Student: The target is a DUF4279 domain-containing protein from Ruminococcus: MEGIMVEFILWTDNPKTDIDKISHYIGIQPIEKKRIGEIRYIGPNKNIEKINEESSLLYSTDYIKTVEVEHAMPKMIDMLKPNLKNIISVINQYKLHAKFCVVVDLPEKPIIYFSSDVIKAMAQLSAEIEFDMYIG

The starting binder is a nanobody: QWQLVESGGGLVQAGGSLRLSCTASAFTLRFYHLGWYRQTAGNEREWVALIGTDGTTNYADSVKGRFTISRDNAKNTVYLQMNSLKPEDTAVYYCTAVRLLKSGREIDYWGQGTPVTVSS

Structure prediction before any mutation:
Amino acid sequence: MEGIMVEFILWTDNPKTDIDKISHYIGIQPIEKKRIGEIRYIGPNKNIEKINEESSLLYSTDYIKTVEVEHAMPKMIDMLKPNLKNIISVINQYKLHAKFCVVVDLPEKPIIYFSSDVIKAMAQLSAEIEFDMYIG
Amino acid sequence: QWQLVESGGGLVQAGGSLRLSCTASAFTLRFYHLGWYRQTAGNEREWVALIGTDGTTNYADSVKGRFTISRDNAKNTVYLQMNSLKPEDTAVYYCTAVRLLKSGREIDYWGQGTPVTVSS
């Protein structure tokens, strides 16, 4: 049982957007950068070819041993908080899409609750929320 | 901690058999593609075998017909049955677990390795 991990993703389908410049300006090291049009090879033996349809920056927590989404969400928000102004600035300047993805690896359903503070933080980032659940 | 732990390695004569096992602690292998790699001194890791979440298997040409990968999700374990072993199979064998998240991110784990020596 791995728990709950939270990803934060900035993305765009605009091929002219330089996500390396954006990443540097934000000042937080992303887990992963993807550039539209680049080819990736994925899978355990790297035999599946994927062409990136979007450019993106991915940030993430570790897995947190919890059954409650509210225990994990603040950890991602706290990672972003010191650079929040820069993040909001690049979202507006480059018209980036923002989303949080809650990755759930639990034997049973998680408790899904968002405090008002978490909701406000997501709204400041104009962020959508998505769940990626692996139950059982 | 999240770990993959290999066992079953050792010394064996050419033509013999070994069964490697790899068990995950603190995470569930059910959602992962599982594989075995091997490495000889001074060389890059070489892919050996892969088993998907649906049980579909693939093998490197050098081991086809001699090695069999299998998984037991209830025991959280992946196996490599190695038959008709040759001296060139001598290597450190690593198990790996990989999955692709909805975000497109790959999550991978590697074992520490178990040595296999095949004597002539």

Where do they meet?

Tutor: Mostly on the target's strands and nearby loops. The nanobody's CDR3 lies across a surface that mixes acidic target residues, including E7, E130 and D132, with the more hydrophobic L58, V103 and Y134. The target loop around P44 meets all three CDRs and part of the framework, and CDR1 also reaches target E2. Numbering runs sequentially along each chain, not by an antibody scheme. All the structures and changes in binding here are predictions, not measurements.

Student: Would L101R leave the nanobody binding any differently from the starting design?

Tutor: Yes, it is predicted to bind far more weakly. Binder L101, in CDR3, rests against target V103 and Y134. With arginine there is no reliable pose, so its contacts are unknown. A charged group probably suits this hydrophobic patch poorly, even with acidic residues nearby. The start remains the running best.

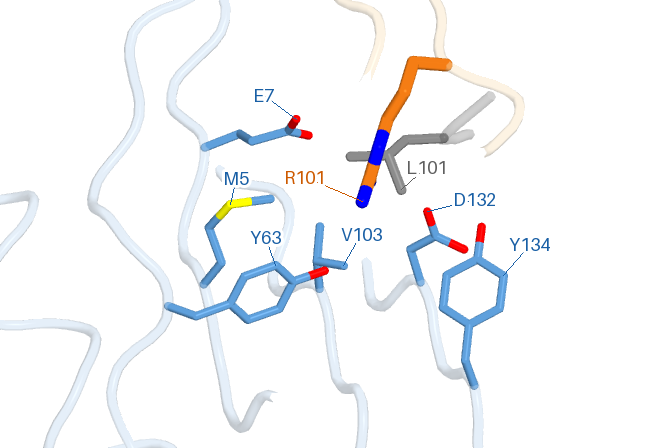
L101R overlaid on the starting pose, with the old side chain gray, the new one orange, and target residues including V103 and Y134 blue. These views use one predicted model apiece and draw its polar contacts as dashes; only those that persist from model to model count as bonds in the text.

Student: Is binding gained or reduced with R105E?

Tutor: Reduced, and greatly, in the prediction. Binder R105, also in CDR3, forms a salt bridge with target E7, hydrogen bonds to S60 and lies against M5 and L58. The variant cannot be placed with confidence. Reversing the charge would presumably turn attraction to E7 into repulsion.

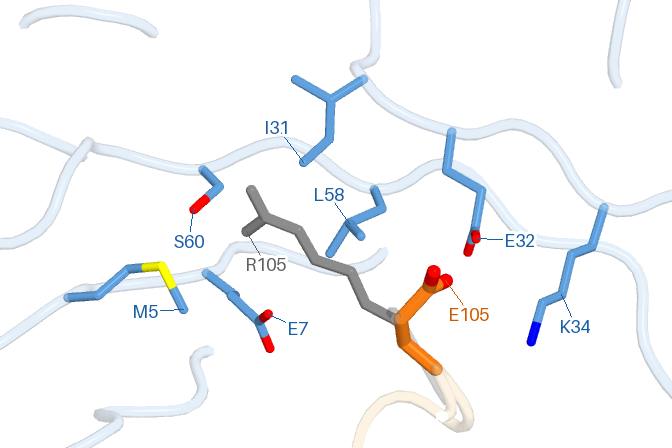
R105E among target M5, E7, L58 and S60.

Student: Tell me whether S103N improves affinity.

Tutor: No, predicted affinity drops sharply. The hydroxyl of binder S103 gives CDR3 another hydrogen bond to target E7, and the asparagine variant has no convincing bound arrangement. Asparagine can hydrogen bond too, so polarity alone seems insufficient. Serine's short reach and geometry may be what fits.

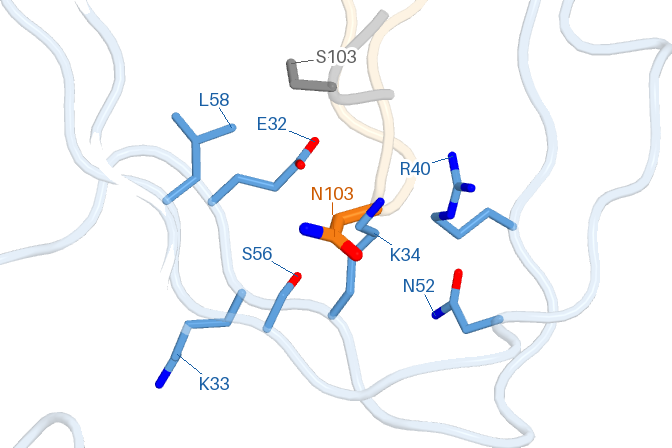
S103N overlaid on the starting pose, near target E32, K34, R40 and L58.

Student: Does R105Y reduce the binder's affinity?

Tutor: Yes, computed affinity decreases, though less severely than with glutamate. The pose is too uncertain to say what tyrosine touches. It offers a ring for packing and a hydroxyl for hydrogen bonding, but it cannot replace the salt bridge to target E7, which may account for the loss.

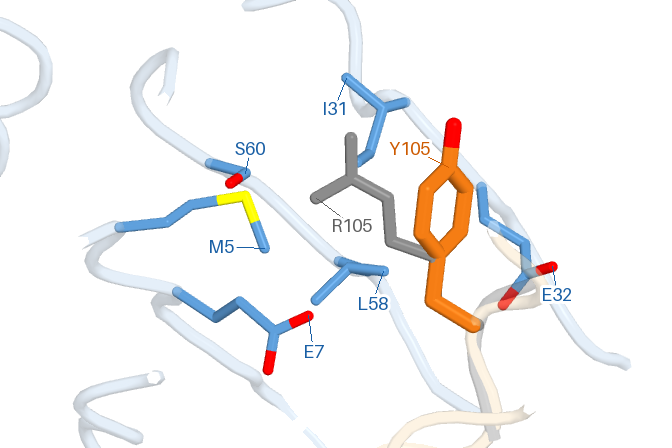
R105Y beside target M5, E7, L58 and S60.

Student: Would L101A make any difference to binding?

Tutor: Yes, modelled binding is much weaker, and no dependable pose emerges. Alanine is nonpolar, but probably too short to reach target V103 and Y134 as leucine does. Taken with L101R, this suggests that the position needs both hydrophobic character and enough bulk.

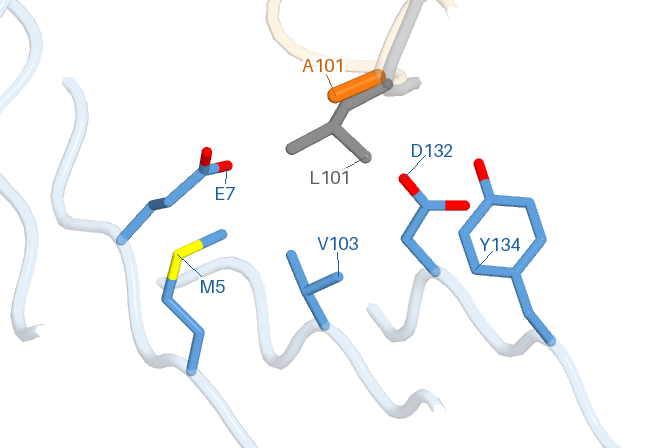
L101A with target V103, D132 and Y134.

Student: With S103A, is binding gained or reduced?

Tutor: Reduced, by a large predicted margin. Alanine removes the hydroxyl that bonds to target E7, and the binder's placement becomes uncertain. Since a larger polar residue and a small nonpolar one both do badly, I infer that serine's size and its hydroxyl matter together.

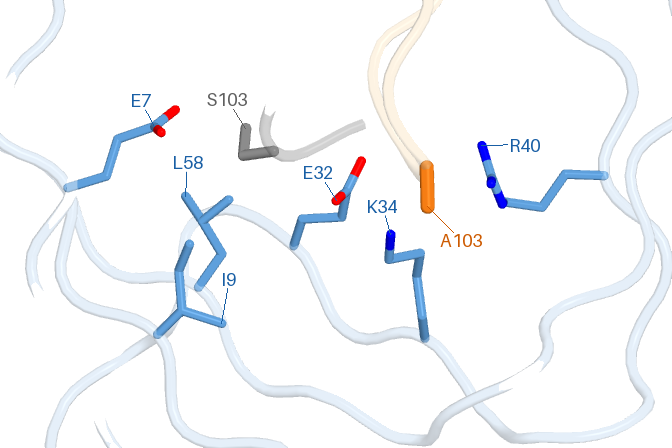
S103A overlaid on the starting pose, near target E7, I9 and K34.

Student: Can you tell me whether A26G improves affinity?

Tutor: No, predicted affinity is about steady. Binder A26, in CDR1, only grazes target M1 and E2, and glycine just brushes E2. A methyl group at the rim apparently contributes little. The substitution is not kept.

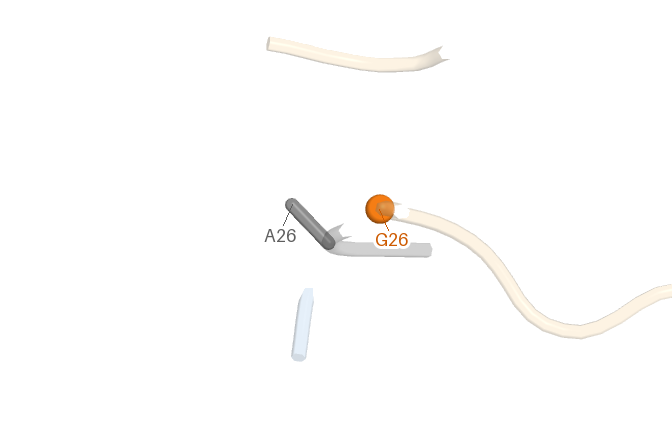
A26G, with no target residue close enough to be drawn.

Student: Does V98D reduce affinity for the target?

Tutor: Yes, it is expected to fall steeply. Binder V98, in CDR3, sits against the ring of target P44, while the aspartate variant gives no trustworthy pose. The likely cost is losing a nonpolar contact and pushing a carboxylate into a place where it must shed water without a charged partner.

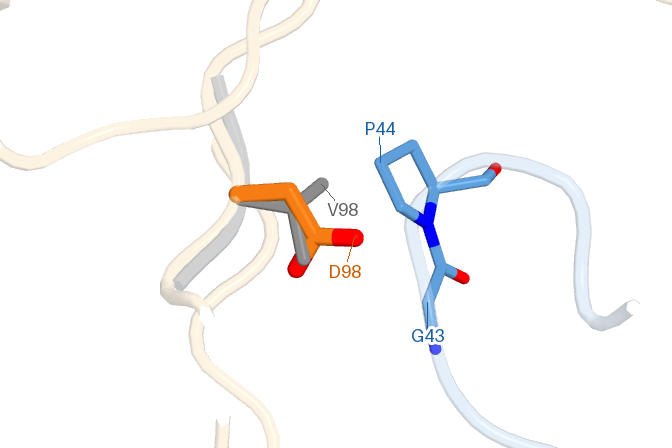
V98D overlaid on the starting pose, beside target G43 and P44.

Student: Would a candidate with K102H bind any differently from the running best?

Tutor: Yes, far more weakly, by the prediction. Binder K102, in CDR3, runs along target E130 and D132, with a salt bridge to E130 and a hydrogen bond from its backbone to D132. No contacts can be assigned reliably to histidine. Being shorter and mostly uncharged, it is probably a poor stand-in beside these acids.

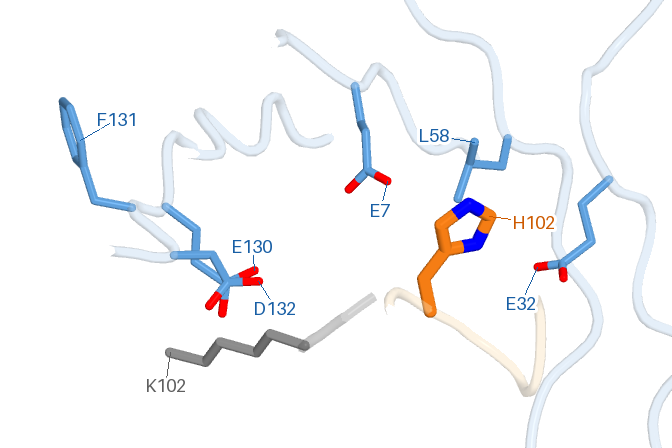
K102H overlaid on the starting pose, near target E130, F131 and D132.

Student: Is binding gained or reduced with H33D?

Tutor: Gained, in the prediction. Binder H33, in CDR1, touches target P44, and aspartate does too. Elsewhere, binder L50 picks up a contact with target N45. The smaller residue may let that target loop settle differently, but aspartate makes no new bond that explains the gain. Compare V98D: the same side chain near the same proline fares very differently from another position. The H33D candidate becomes the running best.

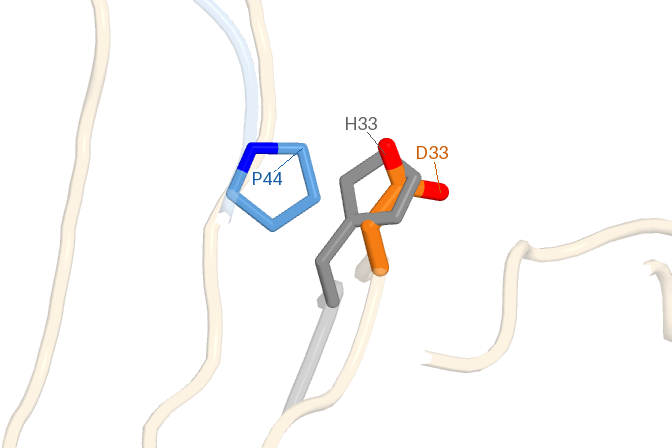
H33D next to target P44.

Student: Tell me whether adding R105F to it improves affinity.

Tutor: No, computed affinity drops a long way. In the running best, binder R105 still pairs with target E7, bonds to S60 and leans on L58. The phenylalanine candidate has no well-defined pose. Its ring might pack against a leucine, but it can supply neither polar interaction.

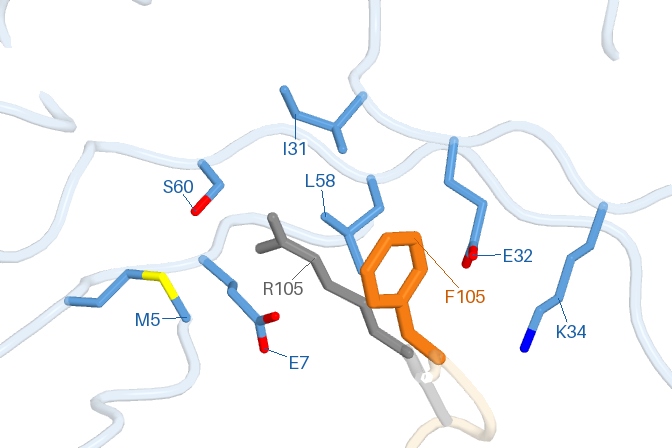
R105F overlaid on the running best's pose, among target E7, L58 and S60.

Student: Does A26V reduce the binder's affinity?

Tutor: No, predicted affinity seems steady. In the running best, binder A26 shares a backbone-to-backbone hydrogen bond with target M1. Valine only skims M1 and E2, and binder W2 loses its contact with target Y63. Those peripheral contacts appear to count for little. Alanine stays.

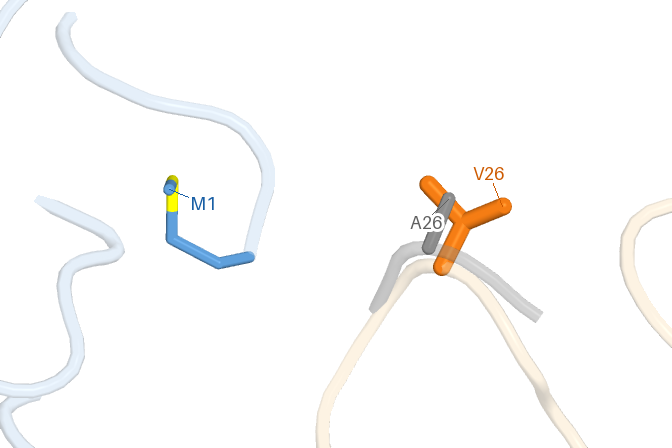
A26V beside target M1.

Student: Would R105V change how the nanobody binds?

Tutor: Yes, it is modelled as binding much more weakly, with no credible pose. Valine is short and nonpolar, so it cannot reproduce arginine's bonds to target E7 and S60. Like glutamate, tyrosine and phenylalanine, it lacks a positive group on a long arm, which is plausibly what this position needs.

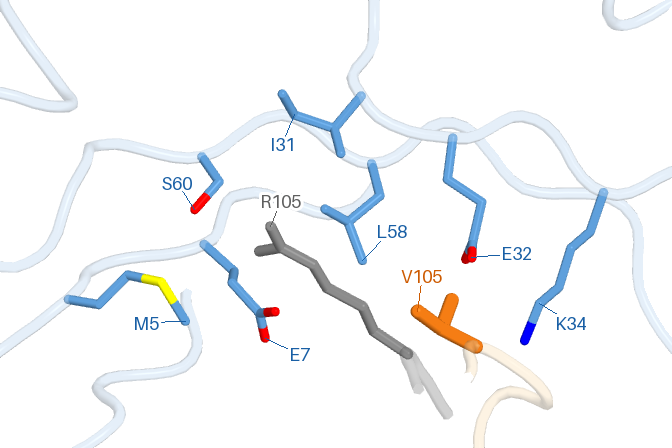
R105V overlaid on the running best's pose, near target E7, L58 and S60.

Student: Is binding gained or reduced with K102G?

Tutor: Heavily reduced, according to the prediction. Glycine removes the side chain that lies along target E130 and D132 and pairs with E130, and the complex no longer takes a clear shape. The backbone bond to D132 remains chemically possible with glycine or histidine, so the lysine side chain itself seems important. Glycine may also loosen CDR3.

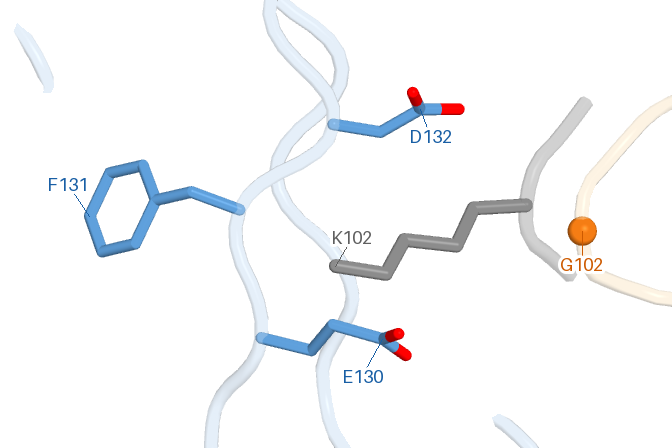
K102G overlaid on the running best's pose, with target E130, F131 and D132.

Student: Can you say whether G52Y improves affinity?

Tutor: Yes, predicted affinity improves. Binder G52, in CDR2, has no consistent contact with the target, whereas tyrosine lies against target P44. Aromatic rings often pack well on proline, and this one probably adds contact where there was no side chain. Binder D108 also gains a salt bridge with target K46, so part of the benefit may be indirect. The running best is now H33D+G52Y.

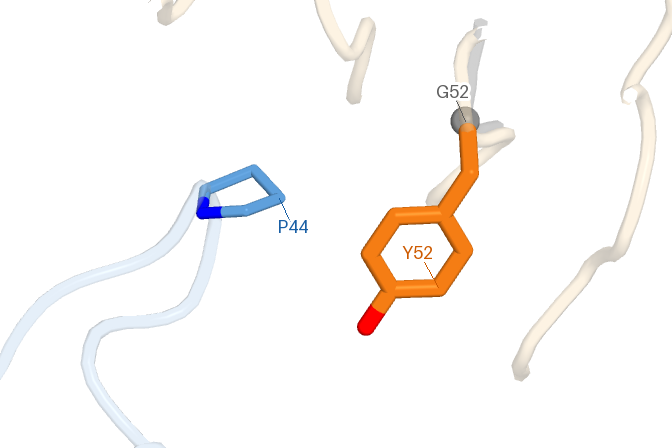
G52Y next to target P44.

Student: Does F27M reduce that candidate's affinity?

Tutor: No, computed affinity increases. At this CDR1 position, both phenylalanine and methionine rest against target E2. With methionine, binder Y32 also hydrogen bonds to E2, a bond present in the start but missing from the running best. A flexible side chain may let CDR1 fit the target's N-terminus more comfortably, though its own contacts do not establish that. F27M is carried forward.

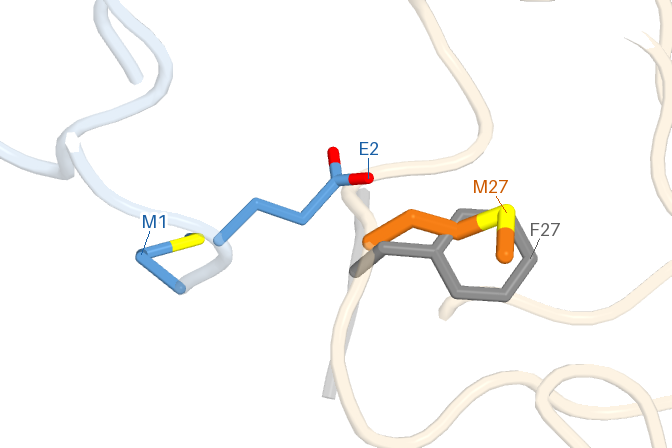
F27M beside target M1 and E2.

Student: Which candidate is best overall?

Tutor: The one carrying F27M+H33D+G52Y: QWQLVESGGGLVQAGGSLRLSCTASAMTLRFYDLGWYRQTAGNEREWVALIYTDGTTNYADSVKGRFTISRDNAKNTVYLQMNSLKPEDTAVYYCTAVRLLKSGREIDYWGQGTPVTVSS

It is predicted to bind far better than the start, although confidence in its modelled interface is only moderate.

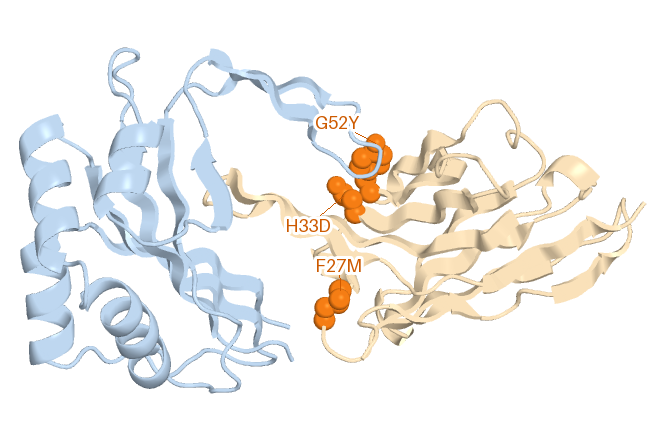
The whole final complex, with the target pale blue, the binder pale orange and the side chains of F27M+H33D+G52Y as orange spheres.

Student: What does this target want from a binder?

Tutor: The predictions favor a CDR3 closely matched to the target's strands. That means a sizeable hydrophobic residue, binder L101, against target V103 and Y134. It also means long, positive side chains, binder K102 and R105, reaching target E130 and E7 respectively, and the small hydroxyl of binder S103 bonding to E7 as well.

Around target P44, they favor nonpolar valine at binder position 98, tyrosine over glycine at 52, and aspartate over histidine at 33. Near target E2, they prefer methionine to phenylalanine at binder position 27, while 26 accepts glycine, alanine or valine about equally.

They argue against putting charge on the nonpolar contacts at binder positions 98 and 101, shrinking 101, removing the positive charge at 102 or 105, and exchanging S103 even for residues as similar as alanine or asparagine.